# Nanobody swaps against an MSBL1 EF-hand protein

The target is an EF-hand domain-containing protein from candidate division MSBL1, possibly a single domain of it.

Target sequence: MGESEDQKRRKQEIIGKYHNKKMKEALEPLFQKFQKWKDGEVSHYELSDSIHECHKEMQRIYSIFNSSREFLMKLVEADDDMPFDRNGNRTD

Starting nanobody, numbered sequentially along the chain: QVQLQESGGGLVQAGGSLRLSCTYSGQILGLVGLGWFRQAPGKERETVATISVLSNRIQYADAVKGRFTISRDNAKDTVYLEMNSLKPEDTAVYYCASRSVDSPGNEYDNWGQGTQVTVSS

Predicted complex (target, then binder):
Amino acid sequence: MGESEDQKRRKQEIIGKYHNKKMKEALEPLFQKFQKWKDGEVSHYELSDSIHECHKEMQRIYSIFNSSREFLMKLVEADDDMPFDRNGNRTD
Amino acid sequence: QVQLQESGGGLVQAGGSLRLSCTYSGQILGLVGLGWFRQAPGKERETVATISVLSNRIQYADAVKGRFTISRDNAKDTVYLEMNSLKPEDTAVYYCASRSVDSPGNEYDNWGQGTQVTVSS
Repeated sequence: MGESEDQKRRKQEIIGKYHNKKMKEALEPLFQKFQKWKDGEVSHYELSDSIHECHKEMQRIYSIFNSSREFLMKLVEADDDMPFDRNGNRTD
Repeated sequence: QVQLQESGGGLVQAGGSLRLSCTYSGQILGLVGLGWFRQAPGKERETVATISVLSNRIQYADAVKGRFTISRDNAKDTVYLEMNSLKPEDTAVYYCASRSVDSPGNEYDNWGQGTQVTVSS
């Protein structure tokens, strides 16, 4: 029995939420660094390093999310902050 | 396969500090857990500290809480163990290990070679 269209849609919605979560986590350190730079606490050299690090992290996220739907759902299931199993069922 | 390389072990006096490093590489897309484990002579290997790669949730063994800190540097693909207030009881070979998303029973399935930590009184 193959995957139903409803199961595919549910998994894609969860994967979208997961992508948003990972992007927020990647952007947050850069956001904090921009605030410190605006306040005169860090140099543009340190800010430039933070931009590079954020870009590398976003490239990793892009790589991960090119994986199959089934692999991504396994990652979702393994993430303590995500309340879904690999089949898209809630676990909370 | 994930490859793991530990460094930073050595001899230190009681009350001292040491920082262990573990660089991970290879097939890291399915990496979901990283941790530090230790084995003293004649004892079973025990968990020291773990970090969930996906959520960054951290757990410590009771014996090291407040003294040891696990952390990650994503830019360097490195996990650290900062060890403070070291005791002779902390003497062991320390291992870095990883857990993949496909690991049966949530087991740590890749292990480094280990680095010796010796705490003298």

Nothing here was measured: all structures and effects on binding are a model's predictions.

## V101R

The starting nanobody is the template, the design to beat. It has no reliable pose, so the partners of its CDR3 residue V101 are unknown. Should I prioritize V101R when choosing binders to make?

Prediction: No, deprioritize it; modelled binding falls. The pose stays uncertain. A long, charged arginine may suit this position less than a compact hydrophobic valine.

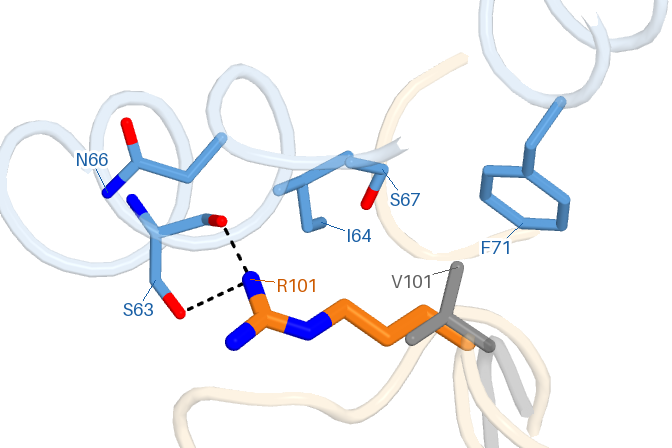
V101R, with the old binder laid onto the new pose, shows the old side chain in gray, the new in orange, and target S63, I64, N66, S67 and F71 in blue. Each close-up shows one of several predicted models, with close polar atoms joined by dashes; the text follows the consensus of the predictions, so the two can differ.

## L29F

The binder's L29, in CDR1, has no established contacts. If you tried L29F, what would you anticipate?

Prediction: A decline in computed binding. No dependable pose emerges, though a rigid ring may be harder to accommodate than leucine.

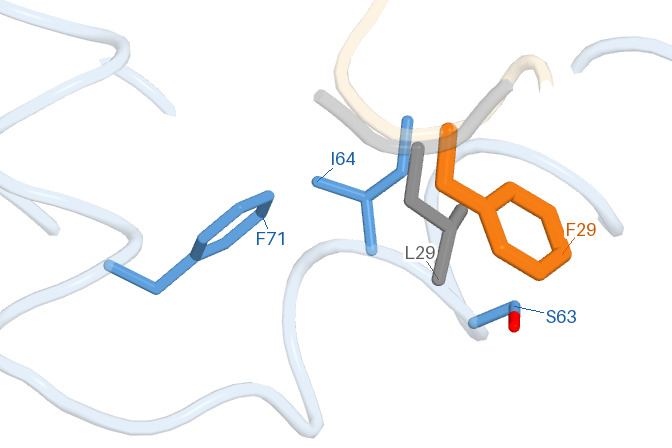
L29F is shown with target S63, I64 and F71.

## S52D

What the binder's S52 touches from CDR2 is unknown. Does the S52D variant bind more tightly than the template?

Prediction: No; binding is expected to be weaker. The placement remains unresolved, but the added negative charge could be the cost.

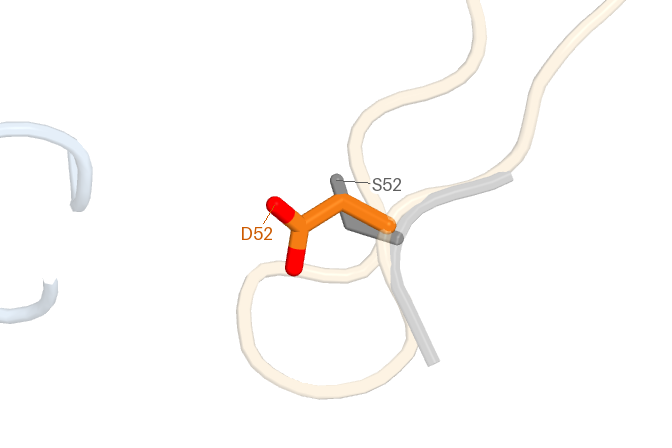
S52D, with the old binder laid onto the new pose, has no target residue close enough to draw.

## S55H

The binder's S55, also in CDR2, has no known partner. Does binding rise after S55H?

Prediction: No, it falls in the model. Histidine brings a ring in place of a small hydroxyl, and no trustworthy contacts explain the result.

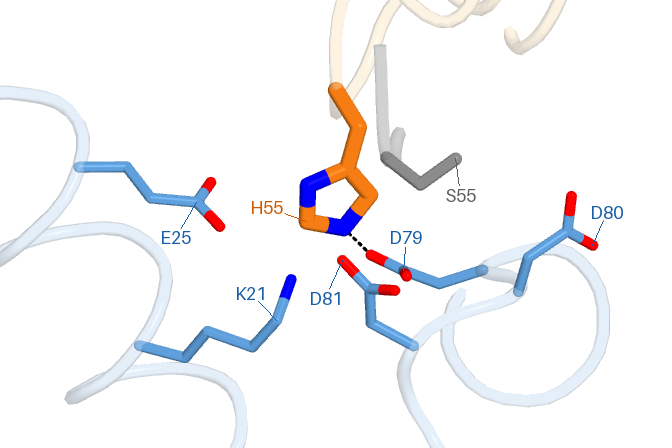
S55H is shown with target K21, E25, D79, D80 and D81.

## S55I

What does S55I, putting a branched hydrocarbon at the same unplaced serine, do to binding?

Prediction: It impairs modelled binding, and the pose is still unsettled. Polar and nonpolar replacements both lose, so size may be the problem.

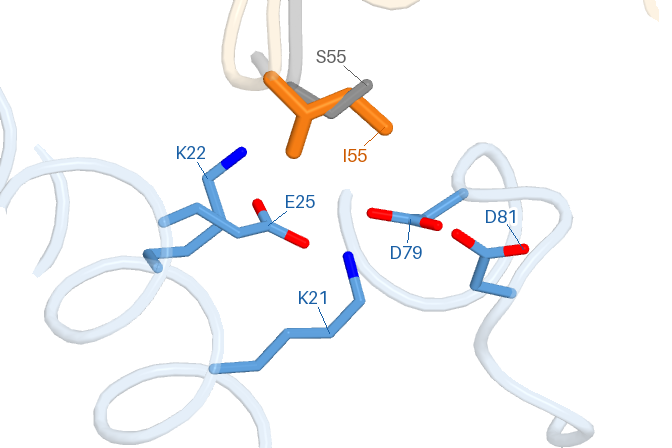
S55I, with the old binder laid onto the new pose, appears with target K21, K22, E25, D79 and D81.

## S55Y

Is S55Y, which gives that serine's place to a ring bearing a hydroxyl, worth prioritizing?

Prediction: No; expected binding drops, with no credible pose. A hydroxyl held so far from the backbone apparently cannot stand in for serine's.

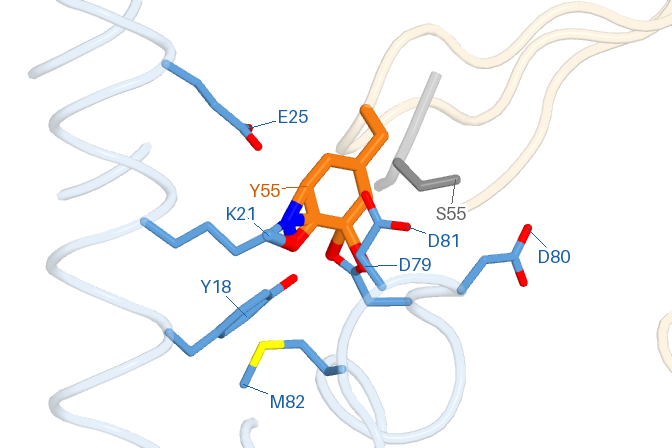
S55Y is shown with target Y18, K21, E25, D79, D80, D81 and M82.

## G30D

The binder's G30 lies in CDR1, with no assignable contacts. What would you expect from G30D?

Prediction: A decline in modelled binding. The pose gives no firm explanation; the loop may need glycine's flexibility or tolerate charge poorly.

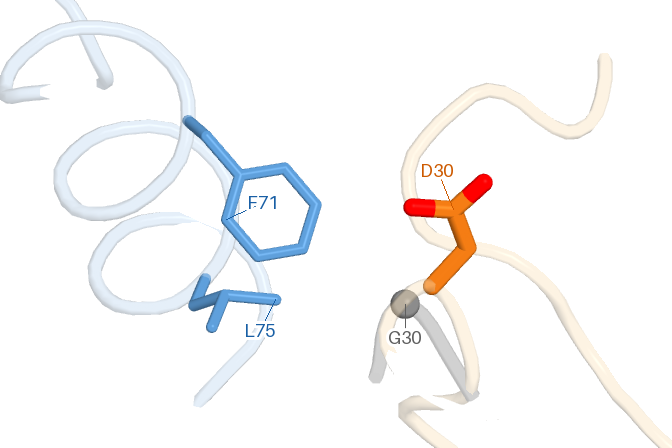
G30D is shown with target F71 and L75.

## R57K

The partners of the binder's R57, in CDR2, are undetermined. Does the R57K variant hold the target more tightly?

Prediction: No, computed binding is essentially unchanged, and the template keeps arginine. The pose is still doubtful, but the shared positive charge may make the two residues comparable.

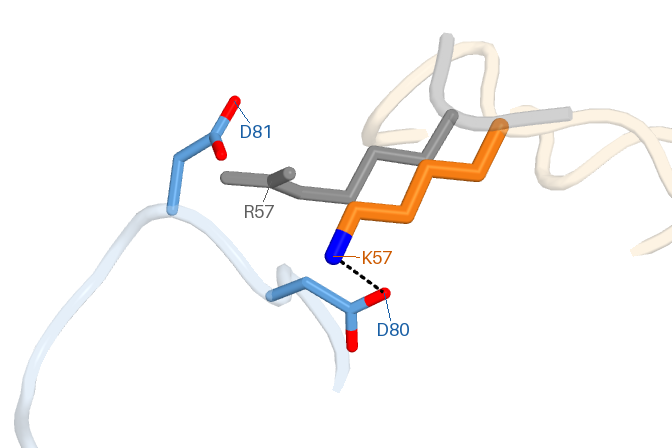
R57K is shown with target D80 and D81.

## L54H

The binder's L54, in CDR2, cannot yet be placed against the target. Does binding rise after L54H?

Prediction: No, it is expected to fall. Contacts remain unclear, although a polar ring may replace leucine's hydrophobic surface poorly.

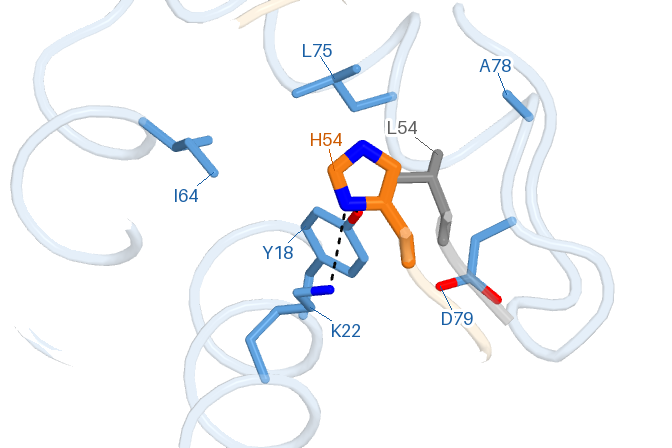
L54H is shown with target Y18, K22, I64, L75, A78 and D79.

## S100D

The binder's S100, in CDR3, has no identified partner. What does S100D do to binding?

Prediction: It enhances modelled binding, and this variant becomes the template. The nanobody now takes a credible pose, yet D100 makes no lasting contact with the target. The benefit may be indirect, perhaps through the shape of CDR3.

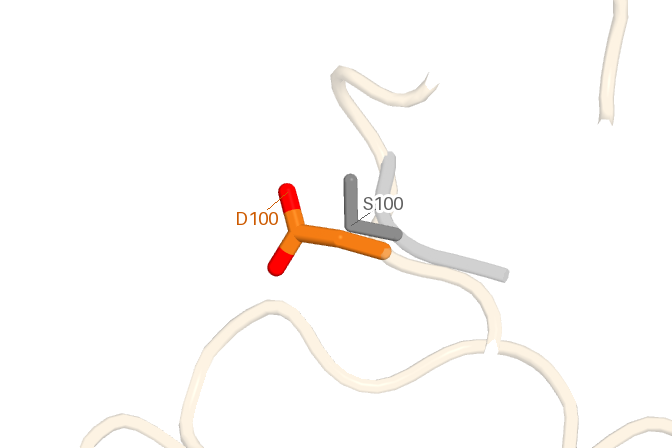
S100D has no target residue close enough to draw.

## V101I

In the S100D template, the binder's V101 rests against target K74 and L75. Should I prioritize V101I?

Prediction: No, deprioritize it; computed binding falls. I101 keeps the contact with target K74 but loses L75. Since arginine also fared worse, this spot seems to favor valine's size over anything longer.

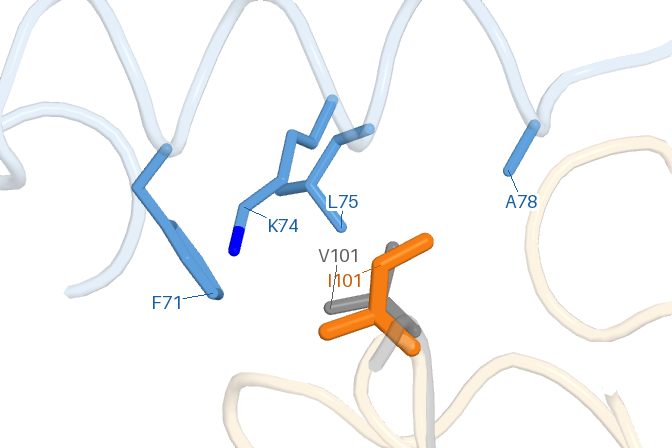
V101I is shown with target F71, K74, L75 and A78.

## S55L

The binder's S55 now grazes target D79, D80 and D81. If you tried S55L, what would you anticipate?

Prediction: A large decline in modelled binding. The nanobody loses its reliable pose. Leucine probably crowds this acidic loop, and it offers the aspartates no side-chain hydrogen bond.

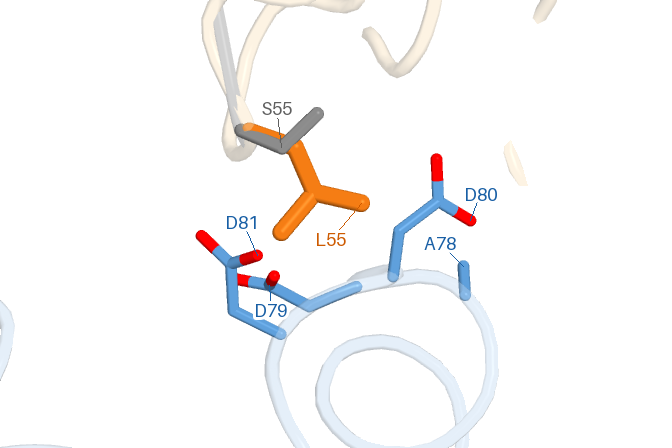
S55L, with the variant laid onto the earlier design's pose, appears with target A78, D79, D80 and D81.

## V53T

The binder's V53, in CDR2, has no persistent contact with the target. Does the V53T variant bind more tightly than the template?

Prediction: Yes, much more tightly in the model, and V53T joins S100D in the template. T53 only brushes target K22, too little to explain such a gain. Threonine keeps valine's branched shape while adding a hydroxyl, which may suit the polar surroundings or steady CDR2.

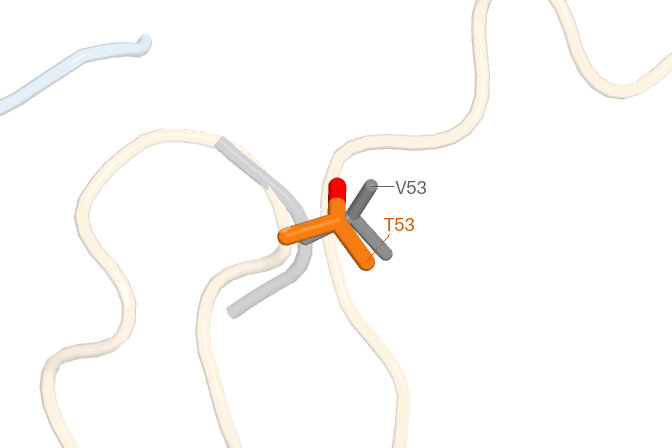
V53T has no target residue close enough to draw.

## S52N

The binder's S52 makes no consistent contact with the target. Does binding rise after S52N?

Prediction: Yes, computed binding rises, and the swap is carried forward. N52 hydrogen-bonds to the backbone of target A78 and lies against D80, while the binder's S55 gains contact with target D81.

The binder's framework gives up some contacts: its A75 no longer touches target E53 or makes a backbone hydrogen bond to target K56, and its D77 loses a salt bridge with target R60. The firmer CDR2 grip seems to outweigh these losses. Asparagine reaches farther than serine and can donate a hydrogen bond, whereas the aspartate tried earlier would likely repel the target's acidic loop.

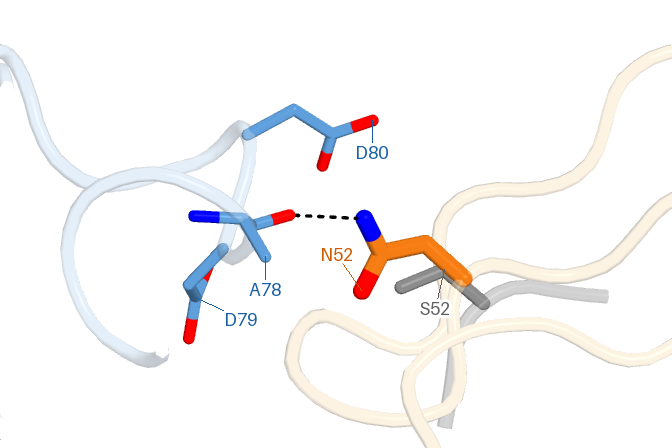
S52N is shown with target A78, D79 and D80.

## I58T

The binder's I58, in CDR2, does not steadily touch the target. What does I58T do to binding?

Prediction: It leaves expected binding about the same, so isoleucine stays. T58 makes no regular contact either, suggesting that this side chain lies outside the interface.

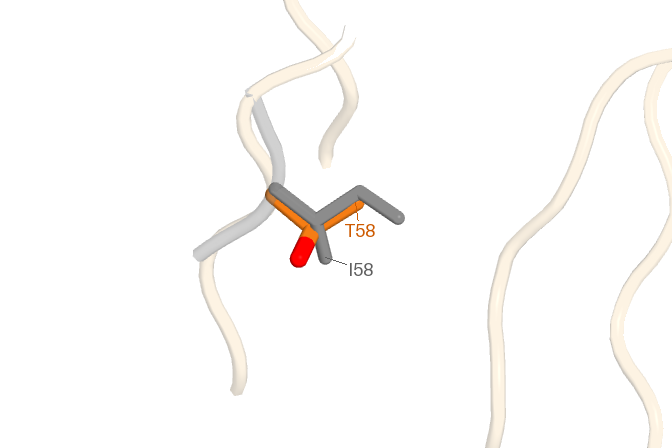
I58T has no target residue close enough to draw.

## R57Y

The binder's R57 lies against target D80 and forms salt bridges with D80 and D81. Is R57Y one to prioritize?

Prediction: No; modelled binding falls. Y57 merely skims target D80, and both salt bridges are gone. The binder's S55 also shifts its packing from target D81 to D80. As lysine was tolerated earlier, albeit in an uncertain pose, positive charge is probably what matters here.

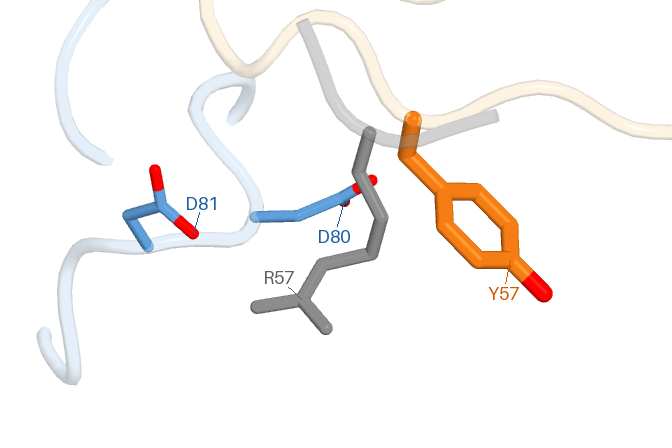
R57Y is shown with target D80 and D81.

## S55H

In the current template, the binder's S55 hydrogen-bonds to target D80 and sits against D81. What would you anticipate from S55H in this setting?

Prediction: A large decline in computed binding. H55 makes only glancing contact with target D79, D80 and D81, and the hydrogen bond disappears. The binder's N52 loses its hydrogen bond to target A78, its V32 loses contact with that alanine, and its L54 comes away from target L75. The binder's A75 regains its backbone hydrogen bond to target K56.

The larger side chain seems to push CDR2 out of position, in keeping with the poorer result of every bulkier residue tried here.

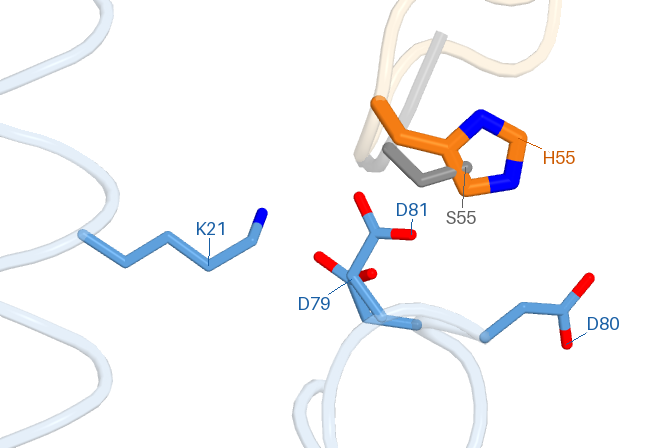
S55H is shown with target K21, D79, D80 and D81.

## What does this target want from a binder?

The best design is S52N+V53T+S100D. Its predicted binding is far better than the start's, and its modelled interface is moderately confident.

Final sequence: QVQLQESGGGLVQAGGSLRLSCTYSGQILGLVGLGWFRQAPGKERETVATINTLSNRIQYADAVKGRFTISRDNAKDTVYLEMNSLKPEDTAVYYCASRDVDSPGNEYDNWGQGTQVTVSS

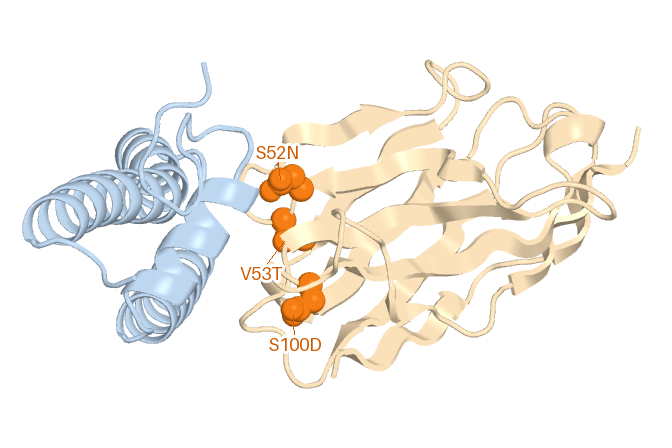
The whole final complex shows the target in pale blue, the binder in pale orange, and side chains that differ from the start as orange spheres.

At the target's acidic loop, the predictions favor polar and positive CDR2 side chains. The binder's N52 supplies an amide for the backbone of target A78, its small S55 hydrogen-bonds to target D80, and its R57 pairs with target D80 and D81.

On the neighboring helices, they favor modest aliphatic side chains. The binder's L29 meets target I64, and its V32 meets target A78. Its L54 covers target L75, A78 and D79 and makes a backbone hydrogen bond to target K22. Its V101 fits against target F71, K74 and L75, beside a salt bridge from binder D102 to target K74. Binder positions 32 and 102 were never varied, so their preferences are untested.

The predictions also favor T53 and D100 in the binder, although direct contacts explain neither. They disfavor bulk at binder position 55, negative charge at 52 or 30, loss of positive charge at 57, rings at 29 or 54, and side chains longer than valine at 101.